Designing a minibinder against an Hpt domain from Neglectibacter

The target was an Hpt domain-containing protein from Neglectibacter, and the sequence used may represent only one domain of it.

Target sequence: MDLKSCYTAFGGDYEEVLGRLYSEKLVKKFLLKFLEDKSFEAMVQAWKEGNGEEAFRMAHTLKGVCQNLGIARLGASGAKLSDLFRGGTIPPESGAVIAAAEEEYAQTRQAIETYRAETENL

The starting design was a helical minibinder of 72 residues: MSLKEIVEKLAELMRVEAEKISDPSRREQVQGVLDLIYFFLRQSDDDDDDDEEVFEDVADVLWRVFQKFFAD

The two are predicted to dock like this:
Amino acid sequence: MDLKSCYTAFGGDYEEVLGRLYSEKLVKKFLLKFLEDKSFEAMVQAWKEGNGEEAFRMAHTLKGVCQNLGIARLGASGAKLSDLFRGGTIPPESGAVIAAAEEEYAQTRQAIETYRAETENL
Amino acid sequence: MSLKEIVEKLAELMRVEAEKISDPSRREQVQGVLDLIYFFLRQSDDDDDDDEEVFEDVADVLWRVFQKFFAD
């Protein structure tokens, strides 16, 4: 799997991030750092605890990280969750949006992990 | 001063200059690149040799951004 195919797999915009960084090497390096980002897990944990203010902060962080890295599909879910949690609220529909975002997050991580494993074995 | 610290200082100087860009589209393009660089720096380890090589490439990105958006 090459880097562009990795972006296709998680519904990303490879050309956008390449245009920012001018280098596939940098896009690869920055994308791999996403595996260390904890904002999604922190957002879900805050949502489970009923902490709408923390859930908002983490959704907003996730949105920004995804937008800057070209992780477009998950980033759109992050933006939606950020809007839902704004003002510290947890609307009833949040659970459905979280469930969809969990699937997108798993797909994103799996694609990046597969890419990393294939490039590290070469 | 480490290459990471140099890059951090260059990025901060450019962030200050980016606020002076009047065209919102150009300003947002510069800010998006800087936000990515901060995301990377926040998660980078000074002692990682692989990260050190990347800091040189990040400095090149900052220079290219400077040339594109600030040089006449």
């Amino acid at each position: 799997m090459d880097l562009k195919s990795c972006y296709t797999a998680f519904g990303g915009d490879y050309e956008e991030v390449l245009g920012r960084l001018y280098s596939e090497k940098l896009v690869k390096k920055f994308l791999l750092k996403f595996l260390e980002d904890k904002s999604f897990e922190a957002m879900v944990q805050a949502w489970k605890e009923g902490n709408g203010e923390e859930a908002f902060r983490m959704a907003h962080t996730l949105k920004g990280v995804c937008q800057n890295l070209g992780i477009a599909r998950l980033g759109a879910s992050g933006a939606k969750l950020s809007d839902l949690f704004r003002g510290g609220t947890i609307p009833p529909e949040s659970g459905a949006v979280i469930a969809a975002a969990e699937e997108e997050y798993a797909q994103t991580r799996q694609a990046i992990e597969t890419y990393r494993a294939e490039t590290e074995n070469l | 001063m480490s290459l990471k610290e140099i890059v951090e200082k260059l990025a901060e100087l450019m962030r200050v200059e980016a606020e002076k860009i009047s065209d919102p589209s150009r300003r947002e393009q510069v800010q998006g690149v800087l936000d990515l660089i901060y995301f990377f720096l926040r998660q980078s380890d000074d002692d990682d040799d692989d990260d050190e090589e990347v800091f040189e490439d990040v400095a090149d990105v900052l220079w290219r951004v400077f040339q594109k958006f600030f040089a006449d």

The site lay mostly on target helices. It combined nonpolar side chains (Leu21, Leu26, Phe30, Phe34, Val65, Leu69) with basic ones (Arg20, Lys25, Lys29, Lys33), along with Glu36, Asn68 and the loop residues Tyr22 and Asp37.

All structures and effects here came from comparing computed models, and none was measured. Each variant was built on the best design so far, called the incumbent, and judged against it.

1. The first variant carried D35S in the binder's second helix, where Asp35 only grazed target Asn68. Relative to the incumbent, the substitution made the predicted interaction weaker. Ser35 grazed Asn68 just as the aspartate had, so the contacts did not explain the loss. The starting design stayed in place.

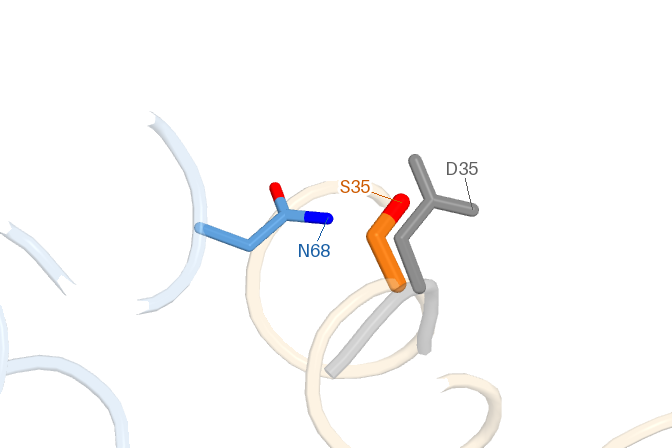
D35S beside target Asn68, with the old side chain in gray, the new one in orange and the target's residues in blue. Dashes in these pictures mark polar contacts in a single prediction; some don't hold up in repeat predictions, and the text doesn't count them.

2. L36S changed the next position, where the binder's leucine lay against target Arg20, Leu21, Phe30, Asn68 and Leu69. With this substitution, the modelled association seemed to deteriorate sharply. The binder could no longer be placed on the target with confidence. A small, polar serine probably left a largely hydrophobic pocket unfilled, and the variant was dropped.

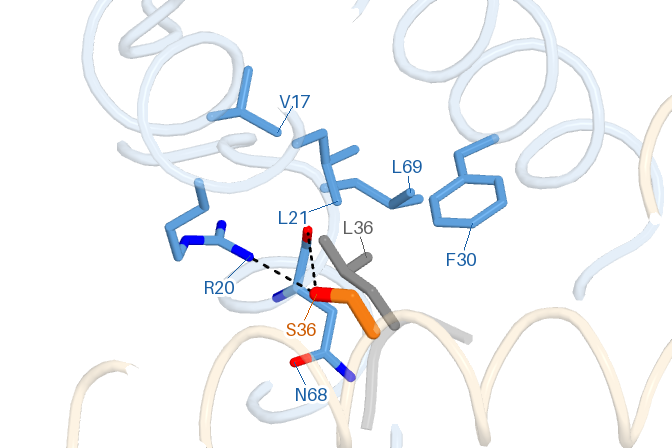
L36S among target Val17, Arg20, Leu21, Phe30, Asn68 and Leu69.

3. L36Q replaced the same leucine, with its contacts around target Leu21, Phe30 and Leu69, by a side chain closer to it in size. Modeling suggested that the binder lost much of its affinity. Again no reliable binding arrangement emerged. Since both a short and a longer polar residue fared badly, the pocket appeared to need nonpolar character as well as volume. Leu36 was kept.

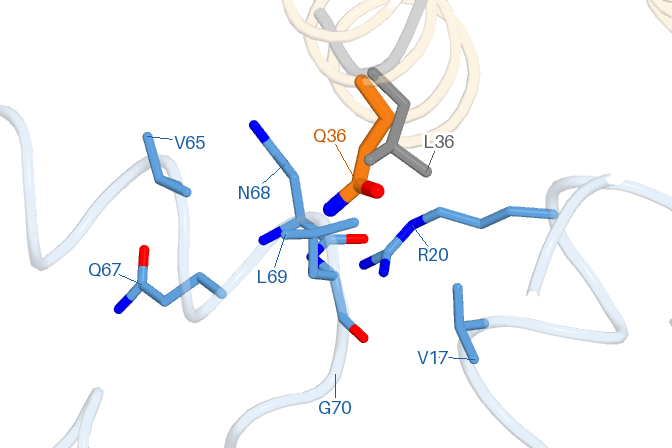
L36Q, with the variant overlaid on the earlier design's pose, near target Arg20, Val65, Asn68 and Leu69.

4. V65A shortened a valine in the binder's third helix that just brushed target Tyr22. According to the prediction, it made the binder no better or worse at holding the target. Ala65 had no lasting contact with the target, which suggested that the original touch had been worth little. The incumbent stood.

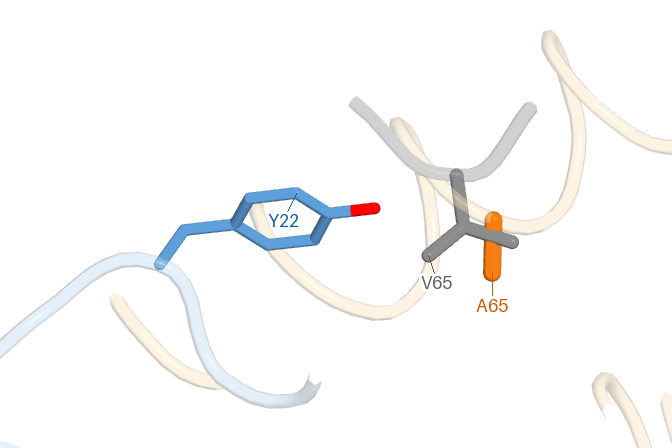
V65A near target Tyr22.

5. W63R exchanged a large aromatic residue for a charged one in the third helix, where binder Trp63 made no consistent contact with the target. The predicted binding outcome, with the incumbent as the point of comparison, was a gain. Arg63 did not engage the target either, so any benefit was presumably indirect, perhaps through the helix or charge balance of this acidic binder. The variant became the incumbent.

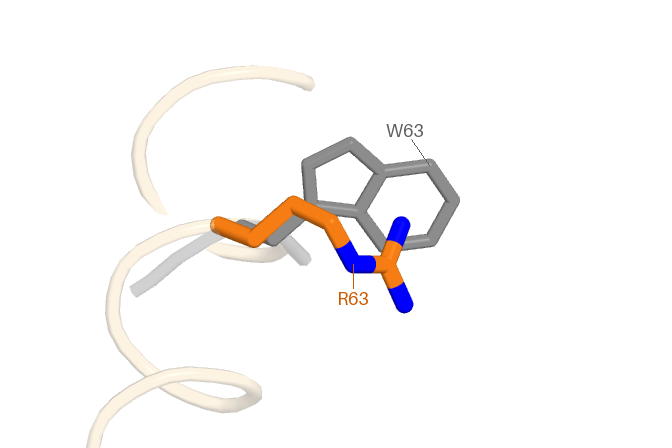
W63R, with no target residue close enough to be drawn.

6. V58I added a methylene group to a third-helix valine that rested on target Phe30. The model flagged this variant as probably indistinguishable from the incumbent. Ile58 rested on the same ring, so either branched hydrophobic residue apparently served. Val58 remained.

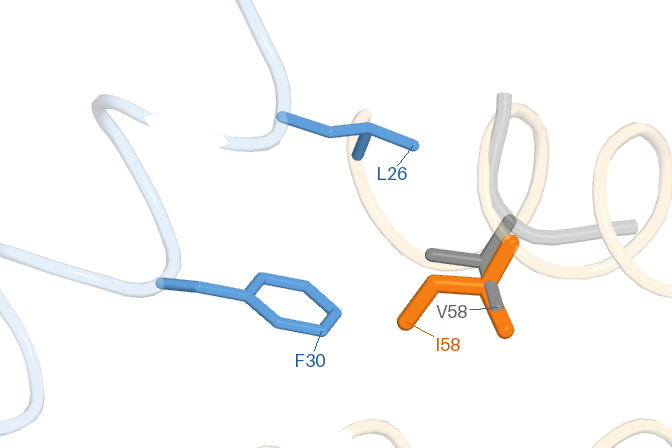
V58I beside target Leu26 and Phe30.

7. F39W enlarged an aromatic residue in the second helix, where the binder's phenylalanine sat against target Lys33, Phe34, Asp37, Val65 and Leu69. Relative to the incumbent, it made the computed interaction stronger. Trp39 kept those neighbours and added a hydrogen bond to Asp37. Nearby, binder Phe40 picked up target Lys29, while binder Gln43 lost its packing and backbone hydrogen bond with target Lys33. The indole likely suited this spot because it offers both a broad nonpolar face and an NH donor for the adjacent carboxylate. F39W was carried forward.

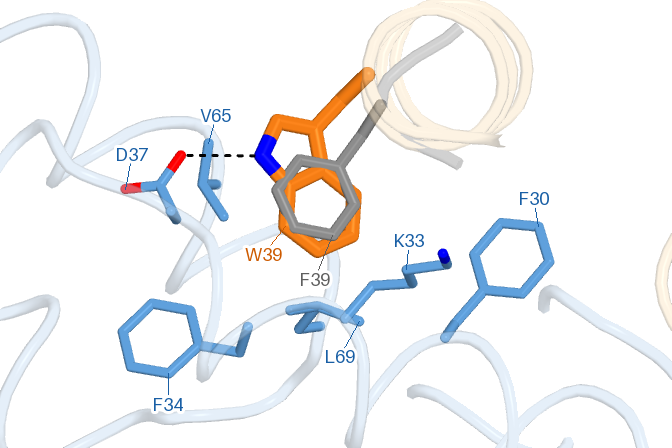
F39W among target Phe30, Lys33, Phe34, Asp37, Val65 and Leu69.

8. V33F put an aromatic ring in place of a second-helix valine that leaned on target Arg20. With it, the predicted association seemed to deteriorate severely. Phe33 reached target Leu21 as well as Arg20, and other contacts formed, including binder Ile37 and Trp39 against target Phe30. However, binder Val61 and Arg64 came away from target Leu21 and Tyr22, and binder Phe40 left target Lys29. The bulky ring may have wedged part of the third helix off the target. The substitution was discarded.

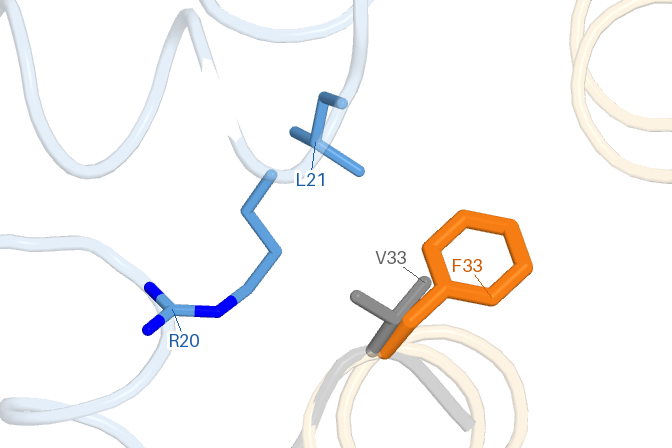
V33F beside target Arg20 and Leu21.

9. R64K swapped one basic residue for another in the third helix, where binder Arg64 lay along target Tyr22. Modeling suggested that the binder retained its affinity. Lys64 lay along the same ring, so a long, positively charged side chain seemed sufficient, with or without a guanidinium group. Nothing was carried forward.

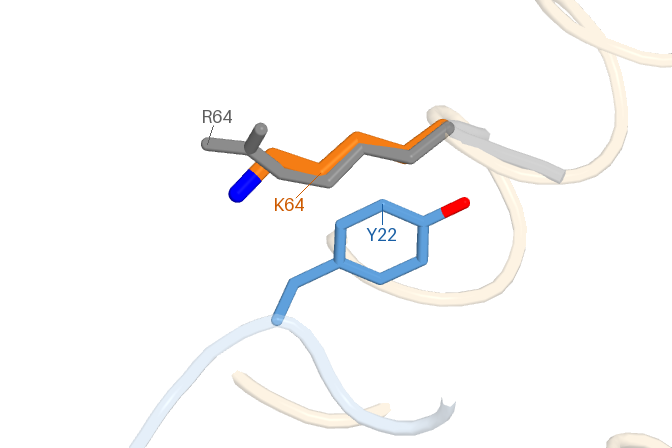
R64K next to target Tyr22.

10. G32A and Q43L were made together in the second helix. Binder Gly32 had only skimmed target Asn68, and binder Gln43 was by now hydrogen bonded to the backbone of target Asp37. According to the prediction, the pair made the binder better at holding the target. Ala32 settled against target Arg20, and Leu43 against target Lys33 and Asp37. Binder Trp39 also reached target Phe30, while binder Phe40 let go of target Lys29. Alanine favors a helix more than glycine does, and leucine can cover the aliphatic part of a lysine, so either could have helped. Neither was tested alone, and both entered the new incumbent.

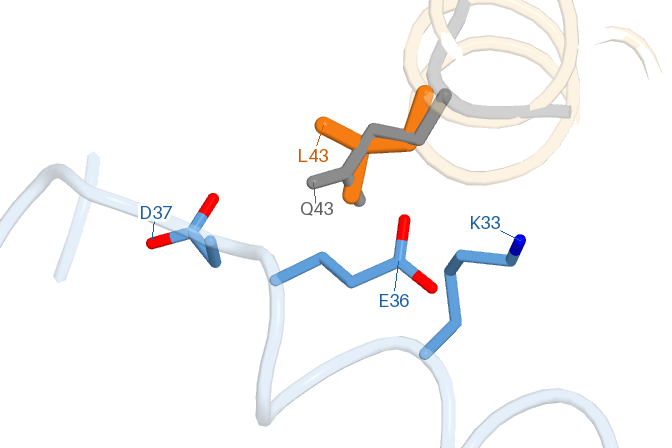
Q43L near target Lys33, Glu36 and Asp37.

11. V33D placed a negative charge where the binder's valine touched target Arg20. Against the incumbent, the computed outcome for binding was a loss. This came even though Asp33 kept the contact and formed a salt bridge with Arg20. Among other shifts, binder Asp51 paired with target Lys33 and binder Glu53 stopped packing on target Lys25. The new charge pair may not have repaid the cost of taking a carboxylate partly out of water. Taken with V33F, this pointed to a compact, nonpolar residue here, and Val33 stayed.

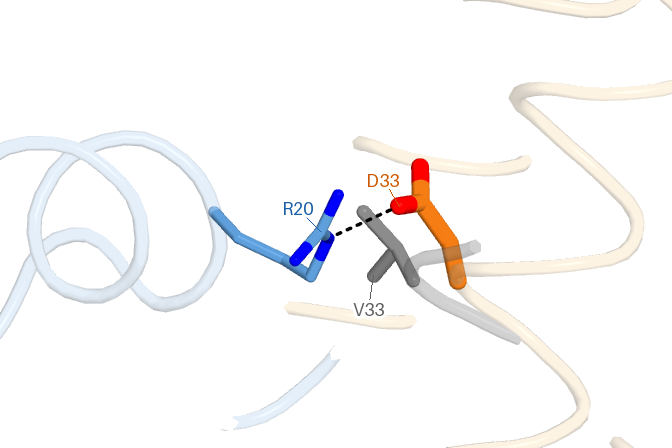
V33D beside target Arg20.

12. F69H altered a residue late in the binder's third helix that had no persistent contact with the target. Its predicted binding was flagged as probably no different from the incumbent's. His69 also stayed clear of the target, which likely explained the indifference. It was not adopted.

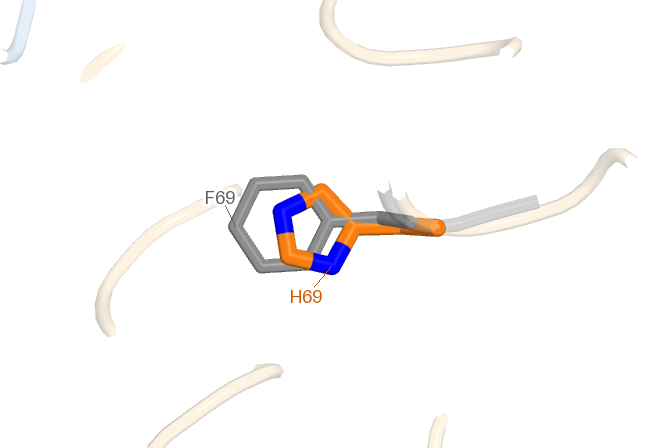
F69H, with no target residue near enough to be shown.

13. V54T introduced a hydroxyl group at a third-helix valine that pressed against target Lys29. Relative to the incumbent, it made the modelled interaction neither stronger nor weaker. Thr54 held the same contact, and binder Asp51 formed a salt bridge with target Lys33. Threonine resembles valine in shape, and a position beside a lysine can plausibly accept some polarity. The incumbent was unchanged.

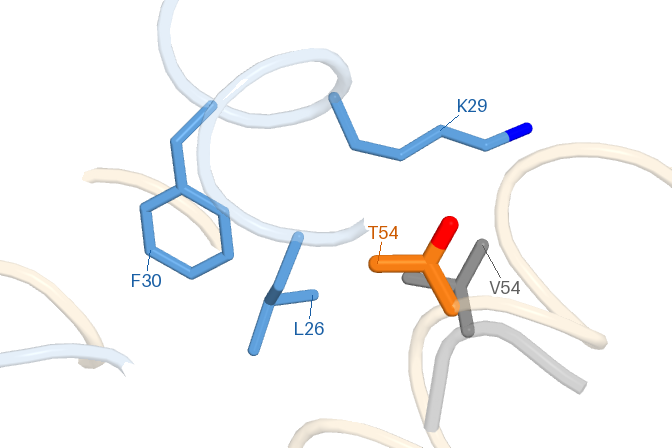
V54T near target Leu26, Lys29 and Phe30.

14. R64K was tried again, now on the incumbent containing Ala32 and Leu43, in which binder Arg64 still rested on target Tyr22. The predicted association seemed to hold. Lysine once more took over the contact with the ring, supporting the idea that the two basic residues were interchangeable here. Arg64 was retained.

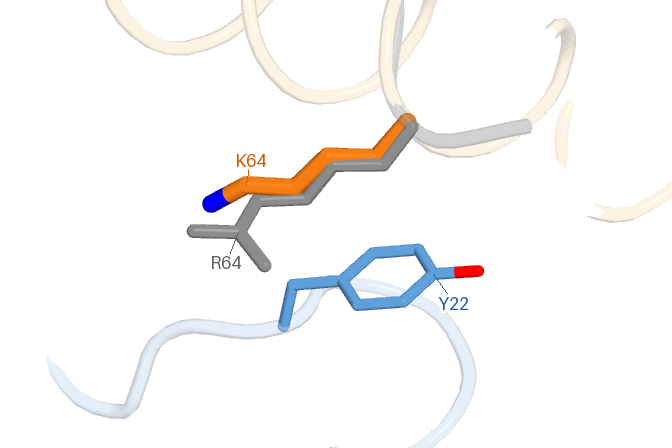
R64K alongside target Tyr22.

15. W39N put a small amide in place of the binder tryptophan that spanned target Phe30, Lys33, Phe34, Val65 and Leu69 and hydrogen bonded to Asp37. Modeling suggested that the binder lost a great deal of affinity. Asn39 made only glancing contact with Asp37 and Val65. Binder Arg42 formed a salt bridge with target Asp37 and binder Leu36 met target Arg20, but these did not compensate. Asparagine can also donate hydrogen bonds, so the large ring surface was probably what this position needed most. Trp39 was kept.

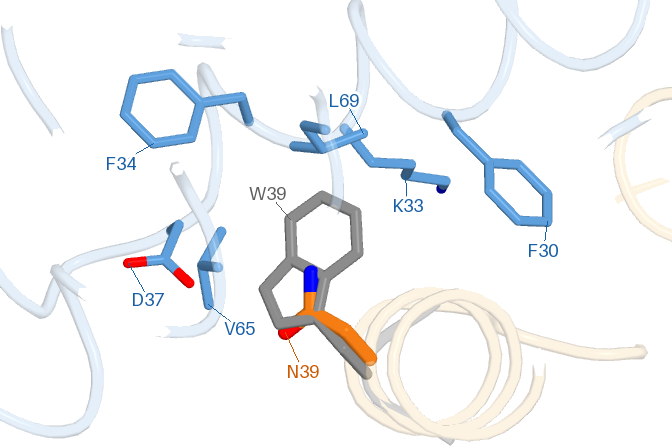
W39N among target Phe30, Lys33, Phe34, Asp37, Val65 and Leu69.

16. L13E put a charge into the binder's first helix, at a leucine with no regular contact with the target. According to the prediction, the binder held the target no better and no worse. Glu13 likewise stayed out of the interface, probably the reason it mattered little. Binder Asp51 gained a salt bridge to target Lys33 while binder Glu53 lost its packing on target Lys25, with no evident net effect. The variant was set aside.

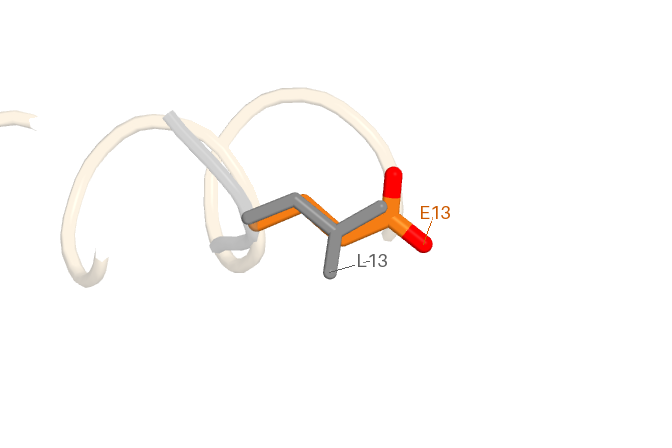
L13E, with no target residue within drawing range.

17. Q29E turned an amide into a carboxylate in the second helix, where binder Gln29 did not steadily touch the target. Compared with the incumbent, the predicted binding outcome was a wash. Glu29 found no partner, suggesting that extra negative charge did little without a direct contact, even against a site rich in basic residues. The incumbent remained.

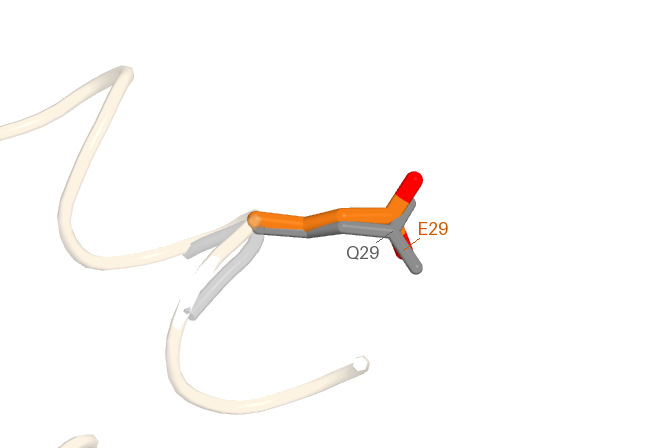
Q29E, with no target residue close enough to appear.

18. D35Y and V54T were combined, replacing the binder aspartate that grazed target Asn68 and the binder valine that met target Lys29. The model flagged the pair as probably binding about as tightly as the incumbent. Tyr35 spread over target Gly64, Val65 and Asn68 and hydrogen bonded to the Val65 backbone, while Thr54 touched target Lys29 and Phe30. Binder Asp51 and Glu53 formed salt bridges with target Lys33 and Lys29, respectively. Binder Asp57 shifted its packing from target Leu26 to Lys25, binder Glu53 no longer packed on Lys25, and binder Val61 left target Leu21. Gains and losses may have cancelled, although the tyrosine was never tested alone. Neither substitution was kept.

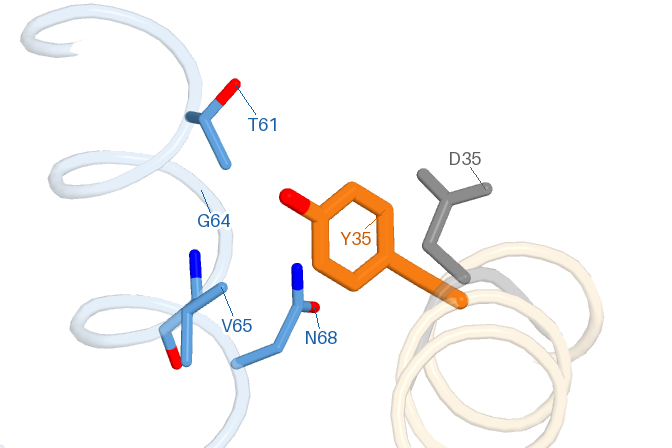
D35Y near target Thr61, Gly64, Val65 and Asn68.

The best design overall was variant 10, which carried G32A, F39W, Q43L and W63R. It was predicted to bind far better than the starting design, and its interface was modelled with confidence.

Final sequence: MSLKEIVEKLAELMRVEAEKISDPSRREQVQAVLDLIYWFLRLSDDDDDDDEEVFEDVADVLRRVFQKFFAD

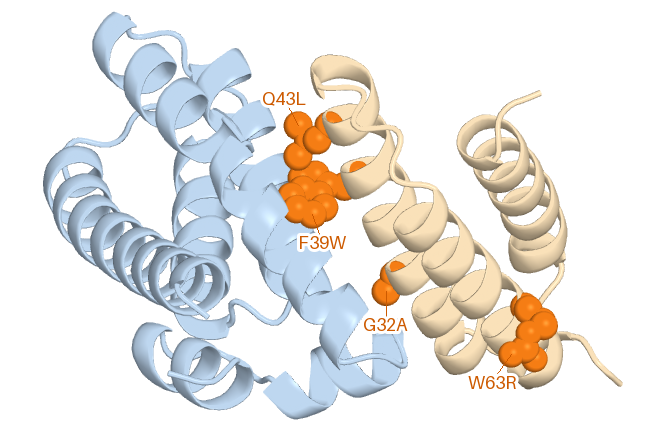
The whole final complex, with the target in pale blue, the binder in pale orange and the side chains that differ from the start as orange spheres.

For this target, the predictions favored a hydrophobic second helix in the binder, anchored at positions 36 and 39. Position 36 preferred leucine to polar residues in the pocket formed by target Leu21, Phe30, Asn68 and Leu69. Position 39 needed a large aromatic residue, and did best with a tryptophan that also hydrogen bonded to target Asp37. Around these anchors, binder Phe40 covered target Phe30 and Lys33, and a compact valine suited position 33 beside target Arg20. Binder Ala32 and Leu43 were favored as a pair, and Arg63 was favored without touching the target.

The binder's third helix formed a more tolerant flank. The models accepted valine or threonine at 54 against target Lys29, valine or isoleucine at 58 against target Phe30, and arginine or lysine at 64 against target Tyr22. Binder Val61 lay on target Leu21 and Tyr22, and binder Glu53 and Asp57 paired with target Lys25, though none of these was varied.

The predictions argued against serine or glutamine at binder position 36, a small polar residue at 39, a bulky ring or a carboxylate at 33, and serine at 35. They also cautioned against judging a variant by its new contacts alone, since added salt bridges often came with no gain in computed binding.